Target, a UspA domain-containing protein: MKILLATDGSVHSKVAVEEVANRPFPVNTKVHIVSVYERMSLINALGPMGVSHEYSAEIDHNAFKAAEKITINAAKILHAKNPTLIVTTMVIEGSPKSAILKEAETFSADLIVVGSSGHGALEGFLLGSVSQAVALHAKCSVEIVRK

Starting design, a 94-residue minibinder: HKKYKILLDISKIVKTDRLTVAVLRVEIDEKGVEWPRQKNTFSGNLETVLETMKVLLPKNLYEQVKPIAEKADKNFNESEDDKSTFKKQFDYNP

In silico complex, binder last:
Amino acid sequence: MKILLATDGSVHSKVAVEEVANRPFPVNTKVHIVSVYERMSLINALGPMGVSHEYSAEIDHNAFKAAEKITINAAKILHAKNPTLIVTTMVIEGSPKSAILKEAETFSADLIVVGSSGHGALEGFLLGSVSQAVALHAKCSVEIVRK
Amino acid sequence: HKKYKILLDISKIVKTDRLTVAVLRVEIDEKGVEWPRQKNTFSGNLETVLETMKVLLPKNLYEQVKPIAEKADKNFNESEDDKSTFKKQFDYNP
Repeated sequence: MKILLATDGSVHSKVAVEEVANRPFPVNTKVHIVSVYERMSLINALGPMGVSHEYSAEIDHNAFKAAEKITINAAKILHAKNPTLIVTTMVIEGSPKSAILKEAETFSADLIVVGSSGHGALEGFLLGSVSQAVALHAKCSVEIVRK
Repeated sequence: HKKYKILLDISKIVKTDRLTVAVLRVEIDEKGVEWPRQKNTFSGNLETVLETMKVLLPKNLYEQVKPIAEKADKNFNESEDDKSTFKKQFDYNP
């Protein structure tokens, strides 16, 4: 079985990581953990009046490293709870909606697992724009995990 | 005229046949500033990681990487007491 697990390190995405970690799956199930970060285009829109090119690159690099840490931590949780999972990780710059859908096709995922919302949501009852788009447009099964 | 490079990191845990591979794609802009864009990390025996790299890399780059990975795996088995790491950079244009 091939599972794409999308996580942005939010409370809701961490619940999704724990769900995959604790659920019984067939032996040798592959879990592809994906964290998508957006380019600092909003800071670049401030441009010469806001920040230097070198400072924008530093902010972007820190966003990349934060996303990398998110995937490493998720992989540790999965391995600790279910060592039979074959875990891969991916950090990619892009739009979360598009990147998750594209990577699910590239990975030939049987299931996409996402949290109900991301960093922008304060309550677990709101369905985030990423999870809505994934549920509507995915060519495979989608699981939206909430607490 | 953006340039790209691929950083390949292959490591092996001693007393296993398991390799860990990281492939980092870096965009280099016209000012020479590096922008990490994508990183894939995966593990397995030599055969498994080669098949994964074959899918991830352009064909001409995979053909360069394959003998390097095979040599690194052989060297890890022959000489290392602990964890061993091999790092290589490749330039590419899309």

The site lay along a target strand running from Ile86 to Glu93 and the neighbouring helical surface bearing His53, Asp60, Phe64 and Glu68. The binder's third strand paired with that strand through backbone hydrogen bonds, joining binder Arg37, Lys39 and Thr41 to target Glu93, Val91 and Thr89, respectively.

All structures and binding effects described here were computed, and would need confirming by experiment. Each mutant was made from the best design so far, called the template, and compared with it.

## Mutant 1: K31H and R37M

Introduced into the starting template, K31H and R37M produced a predicted loss in binding. Binder Lys31 had rested against target His53, while binder Arg37 had formed a salt bridge with target Asp60, despite the like charge of target Arg39 nearby. Methionine cannot make that bridge, which may have mattered, but the mutant could not be placed reliably, so its contacts were unknown. Neither edit was kept.

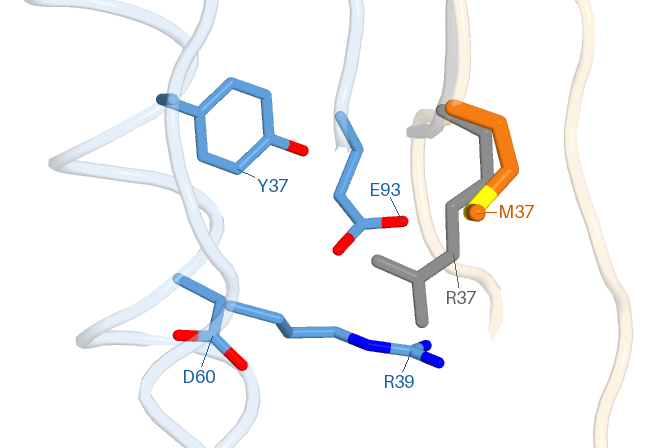
R37M beside target Tyr37, Arg39, Asp60 and Glu93, with the old side chain gray, the new one orange and target residues blue. In every panel, a dashed line is a polar contact in that particular model; a bond that most other predictions lack is treated as absent in the text.

## Mutant 2: P36Q and K39R

The computed binding call for P36Q with K39R was a loss. Binder Pro36 had sat against target His61 and Phe64, and binder Lys39 had lain along Phe64 while pairing with target Glu68. No dependable complex emerged. Arginine preserves the positive charge, so the trouble may have been its bulkier tip, the loss of proline's rigid ring, or both. The template stood.

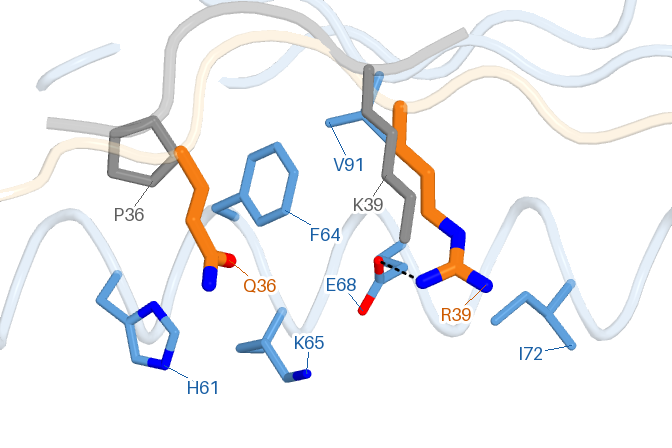
K39R and P36Q near target His61, Phe64, Glu68 and Val91.

## Mutant 3: Q38R and S43E

The modelled interface after Q38R and S43E was plausibly far more stable. Binder Arg38 lay against target Met90 and Ile92 as glutamine had, though it brought a like charge near target Lys102. Binder Glu43 hydrogen-bonded to target His79, where the shorter serine had found no lasting partner.

Elsewhere, binder Arg18 gained a hydrogen bond to target His79, binder Thr41 gained one to target Thr89, and binder Thr48 met target Ile86. Binder Lys2 also no longer sat near target Arg39. Firmer anchoring at the His79 end of the site could explain the gain, though neither edit was tested alone. Both entered the template.

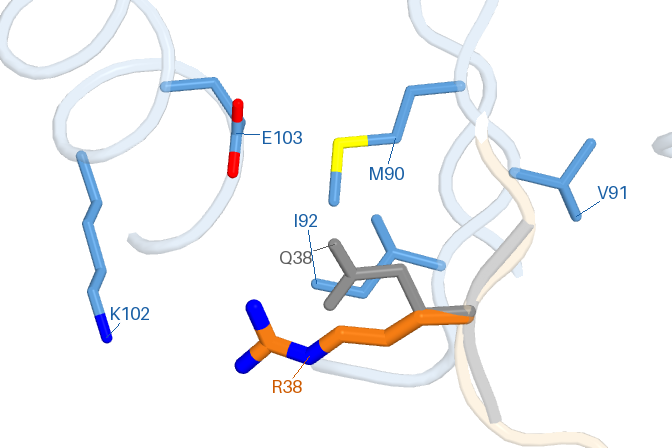
Q38R beside target Met90, Ile92 and Lys102.

## Mutant 4: W35Y and S79K

The prediction marked W35Y with S79K as probably a better binder. In the template, Trp35 had spread over target Arg39, Ser56, Ala57 and Asp60; the smaller tyrosine retained Ala57 and Asp60. Binder position 79, in a loop, had no lasting target contact as either residue, and binder Lys2 returned to the vicinity of target Arg39. These contacts did not explain the gain. Both edits were carried forward.

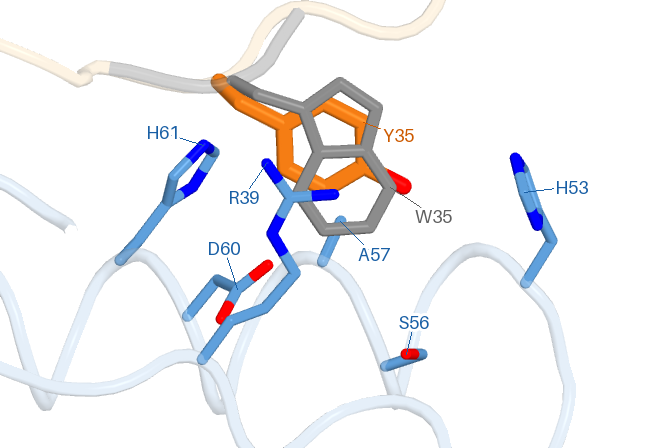
W35Y among target Arg39, His53, Ser56, Ala57 and Asp60.

## Mutant 5: Y35E and F42L

With Y35E and F42L, the predicted interaction lost much of its strength against the template. Binder Tyr35 had covered target Ala57 and Asp60, whereas binder Phe42 had only grazed target Thr88. Replacing a ring with a negative charge next to Asp60 could cause repulsion, although there was no trustworthy bound structure to check. The edits were dropped.

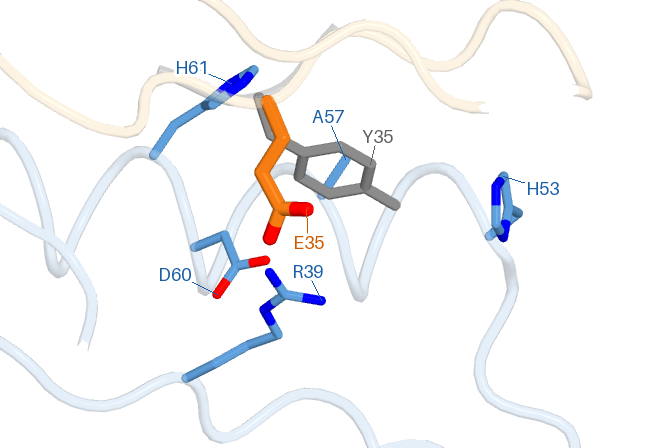
Y35E laid onto the template's pose, near target Arg39, Ala57 and Asp60.

## Mutant 6: E34A and T41I

Placed in the template, E34A and T41I produced a large computed loss in binding, and were discarded. Binder Glu34 had made a backbone hydrogen bond with target His61, and binder Thr41 had bonded to target Thr89 through both backbone and side chain. Isoleucine is branched like threonine but lacks its hydroxyl, a possible cost here. The mutant's position on the target remained unresolved.

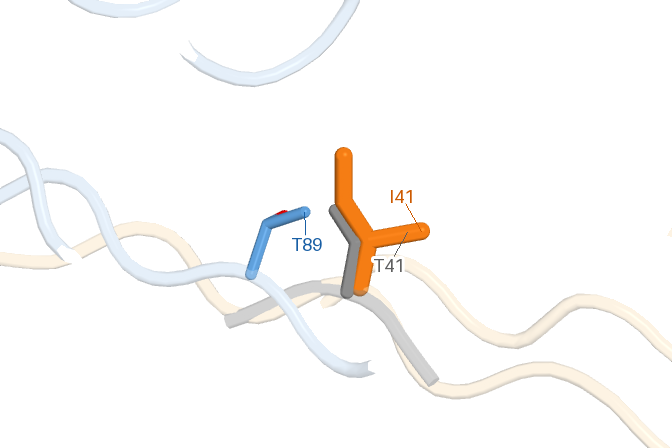
T41I laid onto the template's pose, opposite target Thr89.

## Mutant 7: E34N and K39L

For E34N with K39L, the predicted binding call was a large loss. Lysine had suited binder position 39 because its hydrocarbon stem could lie on target Phe64 while its charged tip met target Glu68. Leucine offers only the hydrocarbon. With no reliable complex, a disturbance of binder Glu34's backbone bond to target His61 could not be excluded either. The template was unchanged.

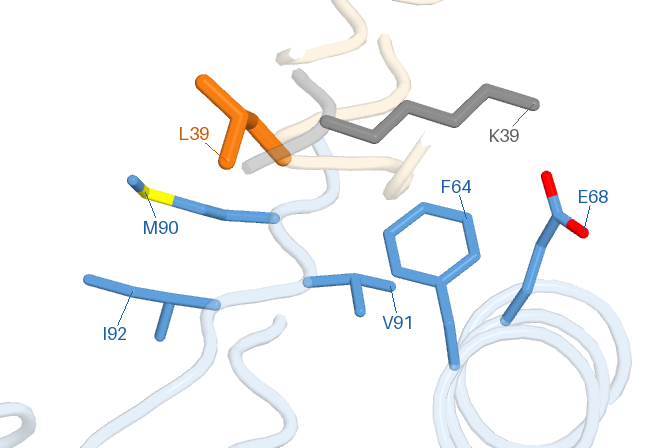
K39L laid onto the template's pose, near target Phe64, Glu68 and Val91.

## Mutant 8: Y35N and K39W

After Y35N and K39W, the interface was expected to be far less stable, and no convincing arrangement was found. Asparagine removed the binder ring that had covered target Ala57 and Asp60, while tryptophan put uncharged bulk where lysine had paired with target Glu68. Either could have been costly, and neither was retained.

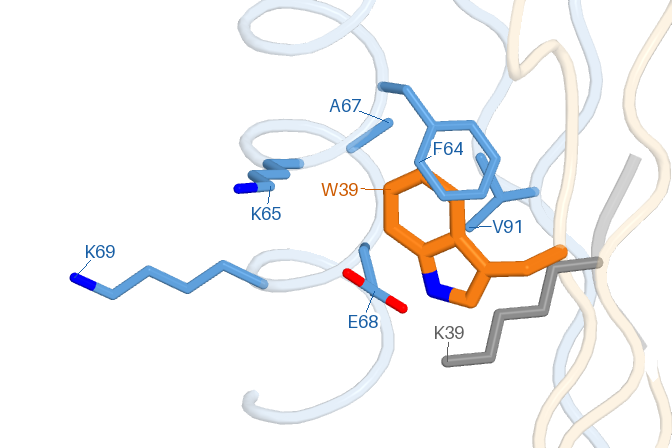
K39W laid onto the template's pose, near target Phe64, Glu68 and Val91.

## Mutant 9: K39V and N40Y

The interaction modelled for K39V with N40Y was far weaker than the template's, and the binder sat in a different pose. Binder position 39 left target Phe64, Glu68 and Val91 for Phe125 and Ile144, making a backbone bond with the latter. Binder position 40 moved from target Met90 to Glu143. New contacts alone were thus no sign of progress; the relocation suggested a weakened hold on the original site. The mutant was set aside.

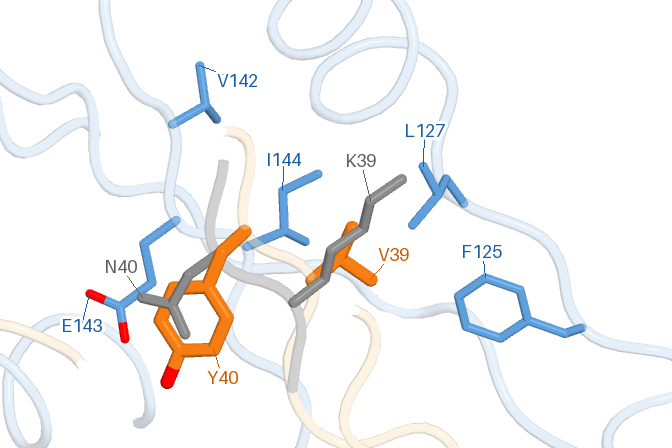
K39V and N40Y near target Phe125, Glu143 and Ile144, with the template laid onto the mutant's pose.

## Mutant 10: P36F and R38I

Introducing P36F and R38I produced a large predicted drop in binding, so the template stayed. Binder Pro36 had nestled against target His61 and Phe64, with a backbone hydrogen bond to target Tyr37, and binder Arg38 had leaned on target Ile92. Hydrophobic replacements might seem suited to such neighbours, but no credible complex resulted. Phenylalanine may have been too large for proline's place.

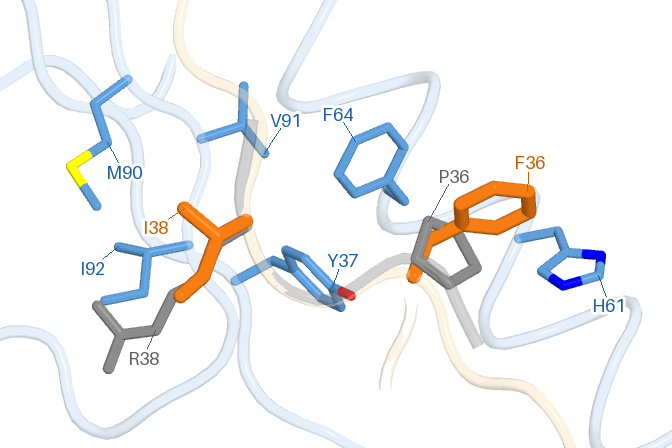
P36F and R38I laid onto the template's pose, near target Tyr37, His61, Phe64 and Ile92.

## Mutant 11: R37N and T48I

The computed call for R37N with T48I was a large loss in binding. Binder Arg37 had lain against target Arg39 and Glu93 and bridged to Asp60, while binder Thr48 had only brushed target Ile86. Short, neutral asparagine seemed the likelier cause, though the mutant's contacts could not be established. This pair was not adopted.

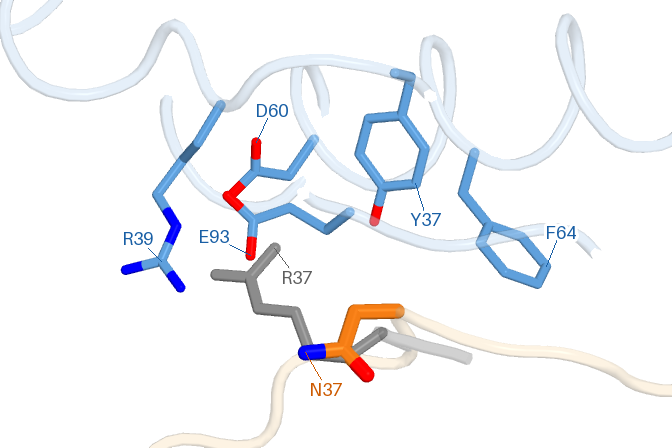
R37N laid onto the template's pose, near target Arg39, Asp60 and Glu93.

## Mutant 12: R37L and V55N

The interface after R37L and V55N was predicted to be far less stable. Binder Leu37 kept the backbone bond to target Glu93 but lost arginine's side-chain contacts, including the bridge to target Asp60. Binder position 55 traded light contact with target Thr106 and Phe107 for light contact with Lys30.

Binder Tyr35 gained contact with target Arg39, and binder Arg38 a salt bridge with target Glu103. However, the binder lost Glu34's bond to target His61, Thr41's side-chain bond to target Thr89 and Glu51's bridge to target Lys30. Backbone pairing alone was apparently insufficient, and both edits were rejected.

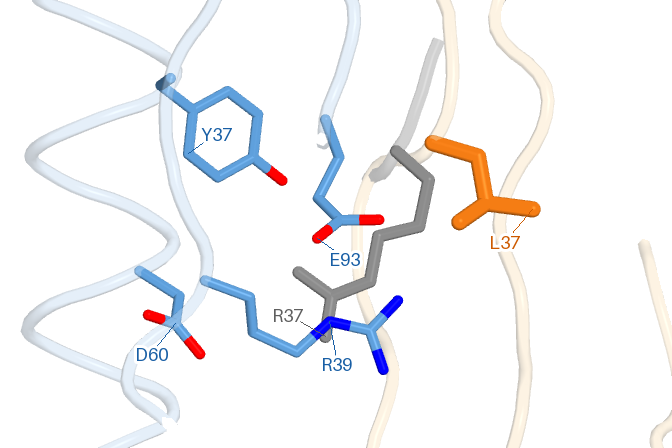
R37L beside target Tyr37, Arg39, Asp60 and Glu93.

## Mutant 13: E34K and R38Y

The mutant carrying E34K and R38Y was, by prediction, probably a far worse binder, and its placement was uncertain. One edit reversed a binder charge near target His61; the other put a rigid ring where flexible arginine had met target Ile92. Removing the like charge near target Lys102 did not rescue the pair, and the old contacts gave no clear cause. The template remained.

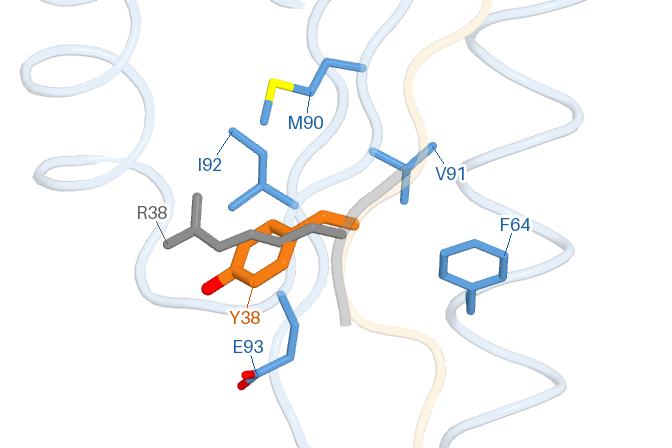
R38Y near target Met90, Val91, Ile92 and Glu93.

## Mutant 14: R37Y and T41L

The computed interaction with R37Y and T41L fell far below the template's in strength. Tyrosine could not reproduce binder Arg37's salt bridge with target Asp60, nor leucine the hydroxyl bond from binder Thr41 to target Thr89. Those losses offered a reasonable explanation, though no reliable structure supported it. Neither edit went forward.

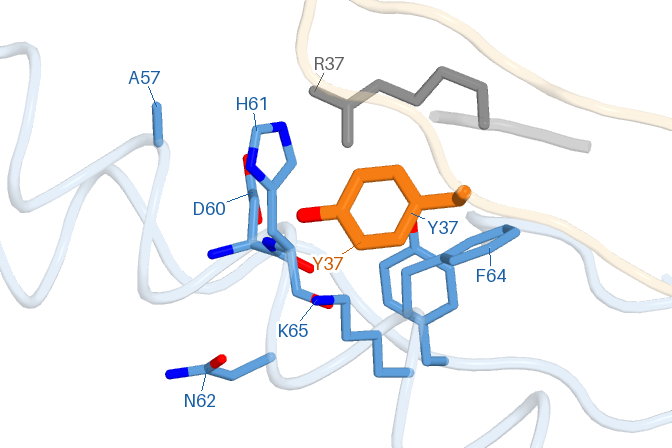
R37Y laid onto the template's pose, near target Tyr37, Asp60, His61 and Phe64.

## Mutant 15: K39Q and E51R

Added to the template, K39Q and E51R produced a large predicted loss in binding and were abandoned. Binder Lys39 had paired with target Glu68, and binder Glu51 with target Lys30. The edits removed the charge from the first pairing and set like charges together in the second, which could explain why the binder found no settled position.

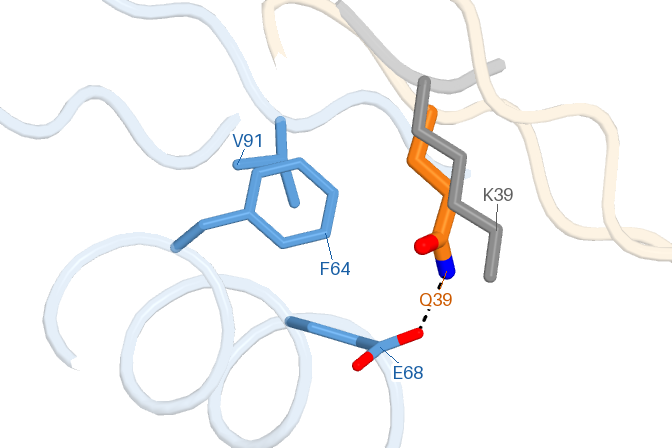
K39Q beside target Phe64, Glu68 and Val91.

## Mutant 16: T48I and T52D

The modelled binding call for T48I with T52D was a gain. Both lay in the binder's first helix. Ile48 settled against target Ile86, which threonine had only skimmed, and binder Asp52 kept the contact with target Thr88 while adding a salt bridge to target Lys30. Binder Arg38 also ceased to sit near target Lys102.

Better hydrophobic fit and charge pairing may both have helped, and both edits joined the template. Since Ile48 was tolerated here, R37N looked more suspect in mutant 11.

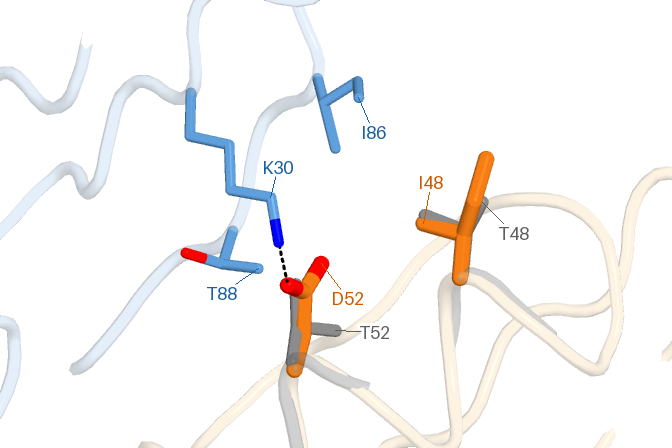
T52D and T48I beside target Lys30, Ile86 and Thr88.

## Mutant 17: K31M and P36H

After K31M and P36H, the computed interface was plausibly far less stable. The binder shifted: its His36 only grazed target Glu68 and Thr89, whereas proline had engaged target Tyr37 and Phe64. Binder Met31 lost lysine's faint contact with target His53. Binder Glu27's salt bridge to target Arg39 and binder Asp29's hydrogen bond to His53 also disappeared. Proline may have helped seat this end of the strand. The template was retained.

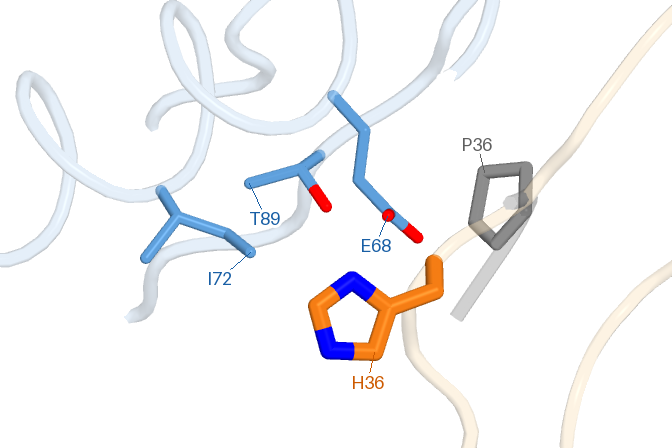
P36H near target Glu68, Ile72 and Thr89, with the template laid onto the mutant's pose.

## Mutant 18: L24I and K31M

The prediction marked L24I with K31M as probably a neutral change. Binder Ile24 only brushed target Phe64 and Glu68, where leucine had rested fully on Phe64, while binder Met31 made fuller contact with target His53 than lysine had. Small opposing effects may have cancelled, and neither edit was kept. The tolerance of K31M here pointed to P36H as the likelier problem in mutant 17.

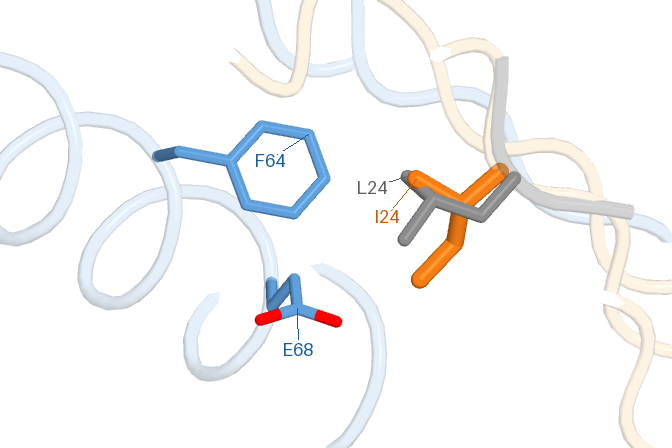
L24I beside target Phe64 and Glu68.

## The final design and the target's preferences

The best design overall was mutant 16: HKKYKILLDISKIVKTDRLTVAVLRVEIDEKGVEYPRRKNTFEGNLEIVLEDMKVLLPKNLYEQVKPIAEKADKNFNEKEDDKSTFKKQFDYNP

It carried W35Y, Q38R, S43E, T48I, T52D and S79K, had a confidently modelled interface, and was predicted to bind far better than the starting design.

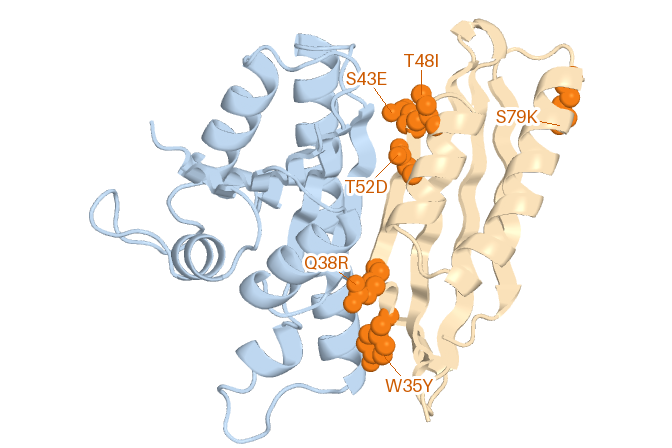
The final complex, with the target pale blue, the binder pale orange and side chains that differ from the start as orange spheres.

The predictions favored a binder strand paired with target Thr89, Val91 and Glu93 and supported by particular side chains. These were an aromatic ring at binder position 35 over target Ala57 and Asp60, proline at 36 against target Phe64, arginine at 37 reaching target Asp60, lysine at 39 spanning target Phe64 and Glu68, and threonine at 41 bonding to target Thr89. In the final model, binder Tyr35 also hydrogen-bonded to target His53.

Around that core, the favored designs offered glutamate at binder position 43 to target His79, a hydrophobic side chain at 48 to target Ile86, and acidic residues at 51 and 52 to target Lys30. Binder Arg38 and Lys79 had no steady target contacts in the final model, leaving their contributions unclear.

Because edits came in pairs, each single-position preference remained an inference. Still, the predictions consistently disfavored mutants that removed the ring at binder position 35 or replaced binder Glu34, Pro36, Arg37, Lys39 or Thr41. They favored preserving that strand's charges and shape while adding complementary contacts around it.